# An antibody Fv against a Phenylobacterium monooxygenase

The binder covers a mostly helical surface of the antibiotic biosynthesis monooxygenase from Phenylobacterium, where small nonpolar residues lie beside acidic, basic and amide side chains.

Target sequence: MYVITRRFQSMSSVAEAAARAEAGLAPMLVAATGFKGYHIIDAGGGVGLSVTMFETREDADRVKDRALDWIRQNLSDLYQGEPEVTAGEVIYSARPETMGGREASSVQTEARPH

Starting Fv: VH: EVQLEQSGAELMKPGASVKISCKATGYTFTDAAIEWIKQRPGHSLEWIGEIQLESGNLYYNEKVKGKVTFTADASSNTAYMQLSSLTSEDSAVYYCARTGRAESYWGQGTTLTVSS VL: DIELTQSPATLSVTPGDSVSLSCRASQSISSGLHWYQQKSHESPRLLIKYASTLASGIPSRFSGSGSGTDFTLSINSVETEDFGVYFCQQVYLWPKTFGGGTKLDIK

All structures and outcomes here are computed predictions, and none has been measured. Numbering runs sequentially along each chain. Binder residues are labelled heavy or light, and unlabelled residues are the target's.

The light chain mainly faces the stretch from E16 to M28, and the heavy chain the helix from D65 to D77. Each trial is compared with the parent sequence, the best design up to that point.

## Trial 1: heavy T99D

Heavy T99D, in CDR-H3, is far inferior by the score. The threonine position hydrogen bonds to Q73 through backbone, while the variant has no reliable binding pose. A backbone bond depends on loop shape, so the charged aspartate may disturb the loop or be costly to bury. The swap is dropped.

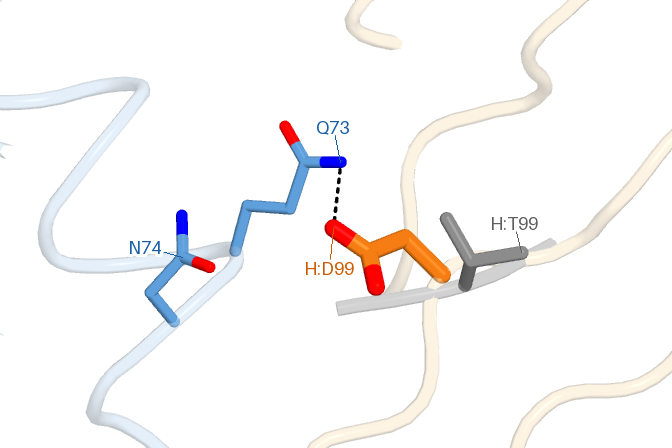
Heavy T99D near Q73 and N74, with the old side chain gray, the new one orange and target residues blue. Here and below, any dashes link polar atoms that lie close in one sampled model; some don't hold up in repeat predictions, and the text doesn't count them.

## Trial 2: heavy Y59R

Heavy Y59R is predicted to be very harmful. This CDR-H2 tyrosine lies against R66 and D69 and hydrogen bonds to D69. With arginine, the complex cannot be modelled with confidence. Arginine could in principle pair with D69, but it brings positive charge near R66 and probably cannot reproduce the fit of the ring and its hydroxyl. The tyrosine stays.

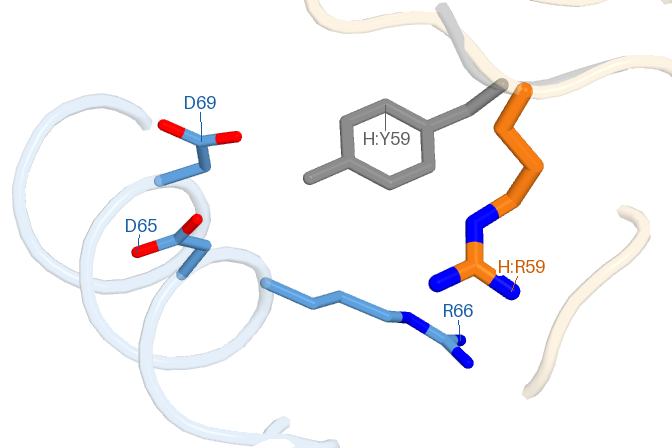
Heavy Y59R laid onto the parent's pose, with D65, R66 and D69.

## Trial 3: light S31D

By the score, light S31D is far inferior to the parent sequence. The CDR-L1 serine only grazes A19 and A23, yet aspartate leaves the Fv without a dependable pose. Those alanines offer a carboxylate no partner, which may explain why such a peripheral position rejects it. The serine is kept.

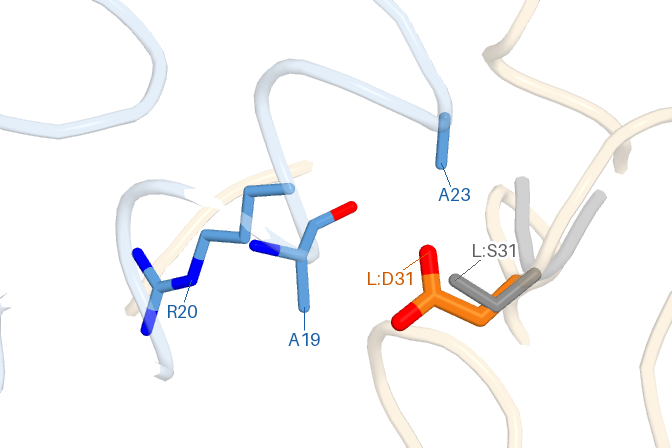
Light S31D laid onto the parent's pose, with A19, R20 and A23.

## Trial 4: light W94D

Light W94D is predicted to be helpful. The CDR-L3 tryptophan rests against R66, and the aspartate forms a salt bridge with that same arginine. Pairing with its charge appears to be worth more than covering it with a large ring. The swap enters the parent sequence.

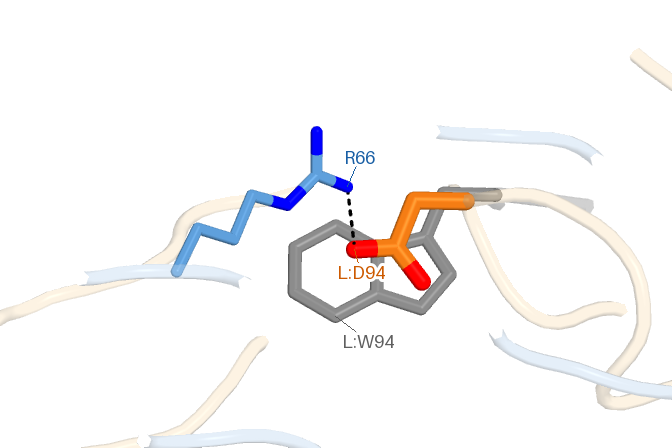
Light W94D beside R66.

## Trial 5: light T53S

Light T53S is predicted to be harmless but brings no clear gain. The CDR-L2 threonine just brushes E16, and serine, a methyl group smaller, makes no lasting target contact. That marginal touch seems to contribute little. The parent sequence is unchanged.

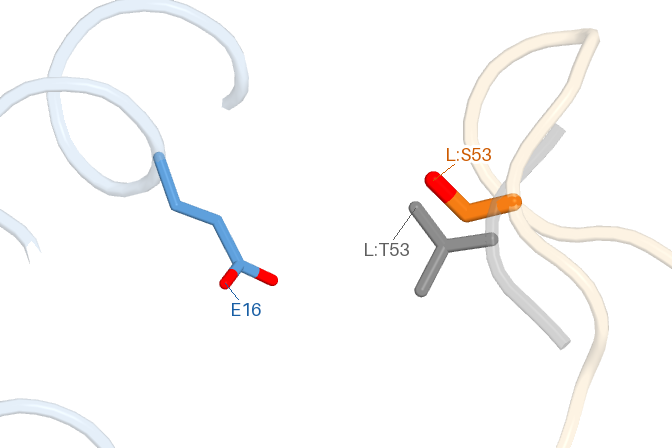
Light T53S near E16.

## Trial 6: light S31D+L93I

The pair light S31D+L93I is far inferior by the score. In the parent sequence, light S31 skims A19 and A23, and light L93 in CDR-L3 sits against P27. The variant yields no trustworthy pose. Light S31D had the same effect alone, so the trial cannot show whether isoleucine suits P27. Neither swap is kept.

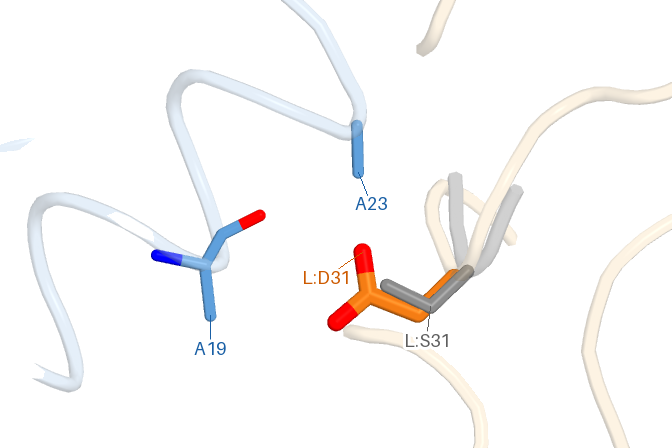
Light S31D laid onto the parent's pose, with A19 and A23.

## Trial 7: heavy A33L+Y59R

Together, heavy A33L+Y59R are predicted to be very harmful. Heavy A33 in CDR-H1 makes a backbone hydrogen bond to Q73, and heavy Y59 engages R66 and D69. With both replaced, no convincing pose emerges. Leucine might crowd Q73, but the arginine was already enough to unsettle the complex, so the leucine's effect is unknown. Both are discarded.

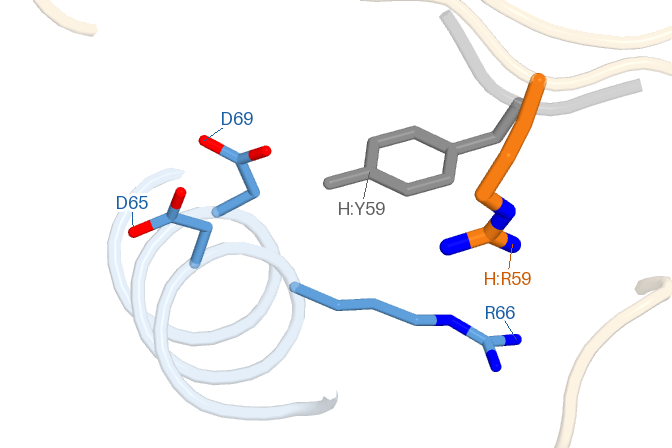
Heavy Y59R laid onto the parent's pose, with D65, R66 and D69.

## Trial 8: heavy S55P

The score places heavy S55P as far inferior. The CDR-H2 serine hydrogen bonds to D69, and the proline variant has no well-defined pose. Proline lacks both a hydroxyl and a backbone NH, and it restricts the backbone, so it probably removes the bond and may reshape the loop. The serine remains.

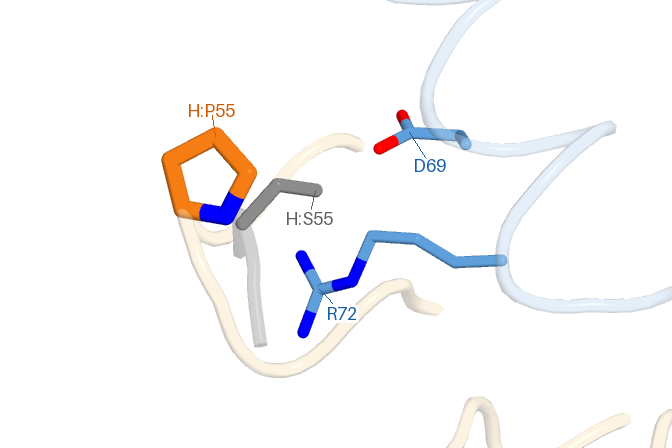
Heavy S55P near D69 and R72.

## Trial 9: heavy G100W + light V91I

Heavy G100W + light V91I is superior by the score. The CDR-H3 glycine makes only glancing contact with Q73, N74, L75 and D77, whereas the tryptophan packs against R72. Next door, heavy R101 gains a backbone-to-backbone hydrogen bond with Q73 and packs against S76 and D77. In CDR-L3, light I91 grazes A23 and G24 just as the valine did.

An indole makes a good flat partner for arginine, and the contacts point toward the tryptophan, but neither swap is tested alone. Both join the parent sequence.

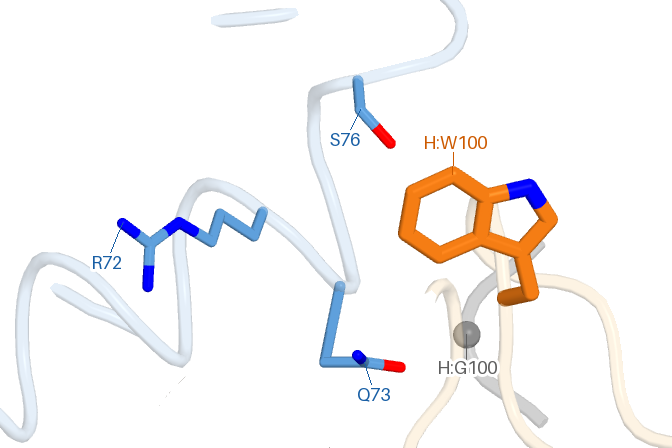
Heavy G100W with R72, Q73 and S76, the old binder laid onto the new pose.

## Trial 10: heavy S55I+Y59K

Heavy S55I+Y59K is predicted to be harmful. Both original residues hydrogen bond to D69, and the tyrosine also packs against R66. The isoleucine instead leans on D65, while the lysine finds no stable contact. Heavy Q52 also loses a hydrogen bond to Q73, and heavy E54 loses its packing and salt bridge with R72. CDR-H2 seems to loosen as a whole, though the cost cannot be divided between the swaps. Neither is carried forward.

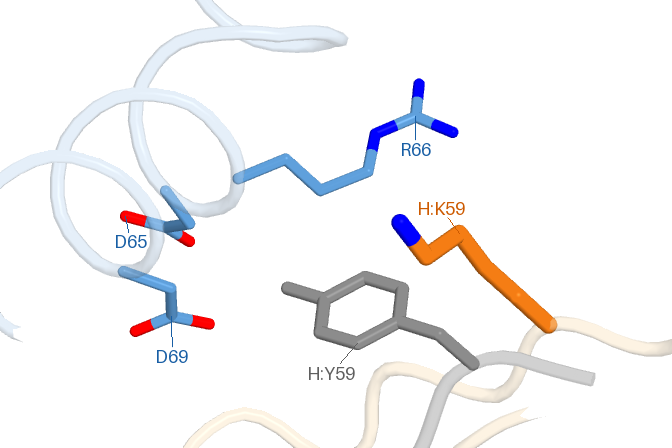
Heavy Y59K with D65, R66 and D69.

## Trial 11: light T53S

On the current parent sequence, light T53S is again about level by the score. Here neither threonine nor serine keeps a steady contact with the target, which fits a position at the rim of the interface. The threonine stays.

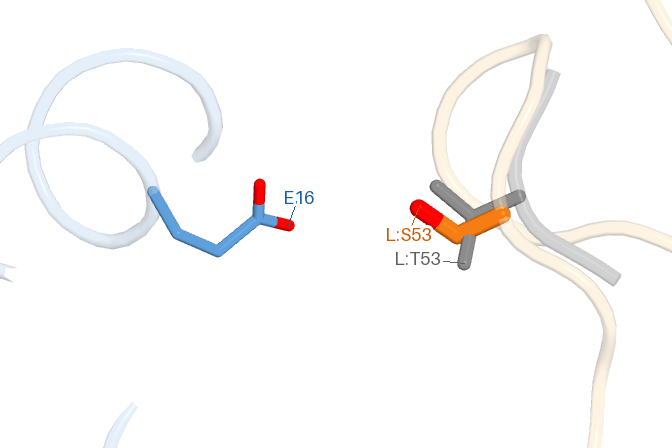
Light T53S in the vicinity of E16.

## Trial 12: light A55M

Light A55M, in CDR-L2, is predicted to be helpful. Neither alanine nor methionine is in steady contact with the target. Elsewhere, heavy T99 regains its backbone hydrogen bond to Q73, while heavy Q52 and heavy A102 lose their bonds to that residue. These contacts do not clearly explain the gain, though the longer side chain might adjust packing within the Fv. The parent sequence takes the swap.

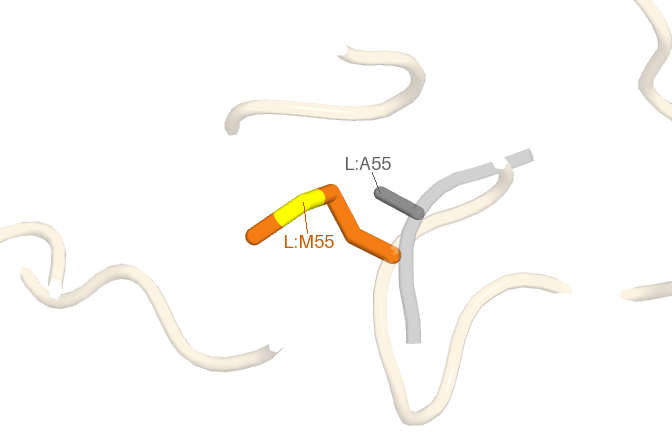
Light A55M, with no target residue close enough to be drawn.

## Trial 13: heavy Y59T + light S30Q

By the score, heavy Y59T + light S30Q is far inferior. The tyrosine spans R66 and D69, while the CDR-L1 serine hydrogen bonds to E22 and fits against E22 and A23. The variant cannot be placed reliably on the target. Threonine may be too short to stand in for tyrosine, and glutamine too long for the serine's space, but either or both could be responsible. Both are dropped.

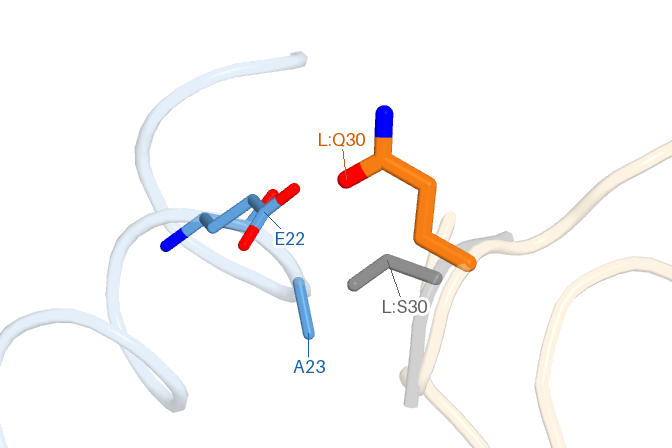
Light S30Q near E22 and A23.

## Trial 14: light Y92F

Light Y92F is inferior by the score. In CDR-L3, phenylalanine packs against A23 and P27 just as tyrosine does, so the contacts leave the loss unexplained. The hydroxyl may matter for solvation or for holding the loop in shape. The tyrosine is retained.

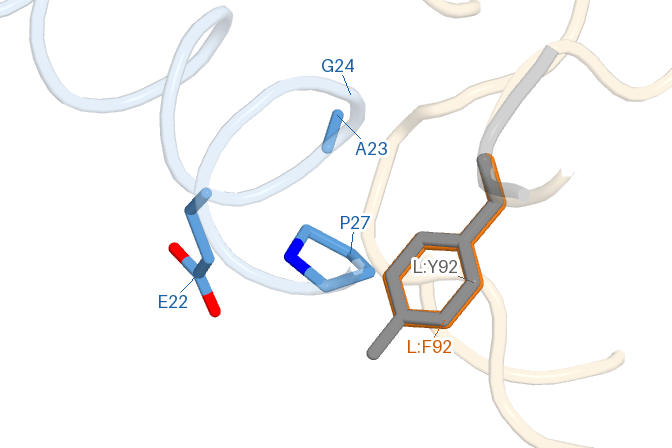
Light Y92F with E22, A23, G24 and P27.

## Trial 15: heavy Y59W

Heavy Y59W is predicted to be very harmful. Tryptophan preserves the packing against R66 and D69 but lacks the tyrosine's hydrogen bond to D69. The backbone bonds from heavy A33 and heavy T99 to Q73 also disappear, as does the packing of light S30 against E22. The larger ring may shift the whole Fv, so aromatic character alone appears insufficient here. The swap is not kept.

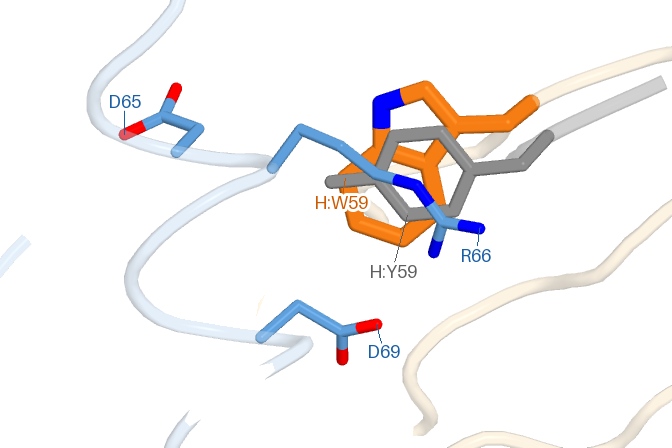
Heavy Y59W with D65, R66 and D69.

## The resulting design

The best design carries heavy G100W and light A55M+V91I+W94D. It is far superior to the start by the score, and its interface is predicted with confidence.

Final Fv: VH: EVQLEQSGAELMKPGASVKISCKATGYTFTDAAIEWIKQRPGHSLEWIGEIQLESGNLYYNEKVKGKVTFTADASSNTAYMQLSSLTSEDSAVYYCARTWRAESYWGQGTTLTVSS VL: DIELTQSPATLSVTPGDSVSLSCRASQSISSGLHWYQQKSHESPRLLIKYASTLMSGIPSRFSGSGSGTDFTLSINSVETEDFGVYFCQQIYLDPKTFGGGTKLDIK

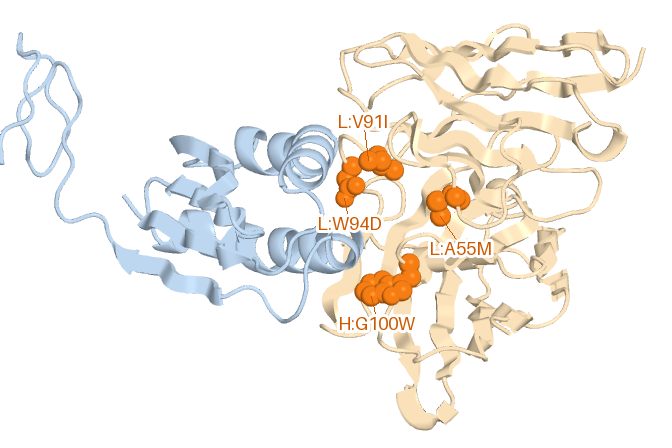
The whole final complex, with the target pale blue, the binder pale orange and side chains that differ from the start as orange spheres.

## What this target wants from a binder

The predictions favor hydrogen bonds around D69, supplied by heavy S55, heavy N57 and heavy Y59. Tyrosine at heavy 59 combines that bond with packing against R66, and every variant that replaces it is inferior. They also favor acidic partners for the target's arginines: light D94 and heavy E50 at R66, and heavy E54 at R72. Q73 is held through backbone bonds with heavy A33 and heavy T99. Heavy W100, which arrives together with light I91, lays a large ring against R72 and Q73.

On the other stretch, the modelled interface uses a small hydroxyl residue at light 30 for E22, and aromatic or aliphatic side chains at light Y50, light Y92 and light L93 to cover A23 and P27. Tyrosine is preferred to phenylalanine at light 92. Methionine is favored at light 55 without direct contact, and light 53 accepts threonine or serine.

The predictions argue against aspartate at heavy 99 or light 31, proline at heavy 55, and arginine or tryptophan at heavy 59. Added charge looks most promising where, as at light 94, it can form a salt bridge without giving up an existing hydrogen bond to the target.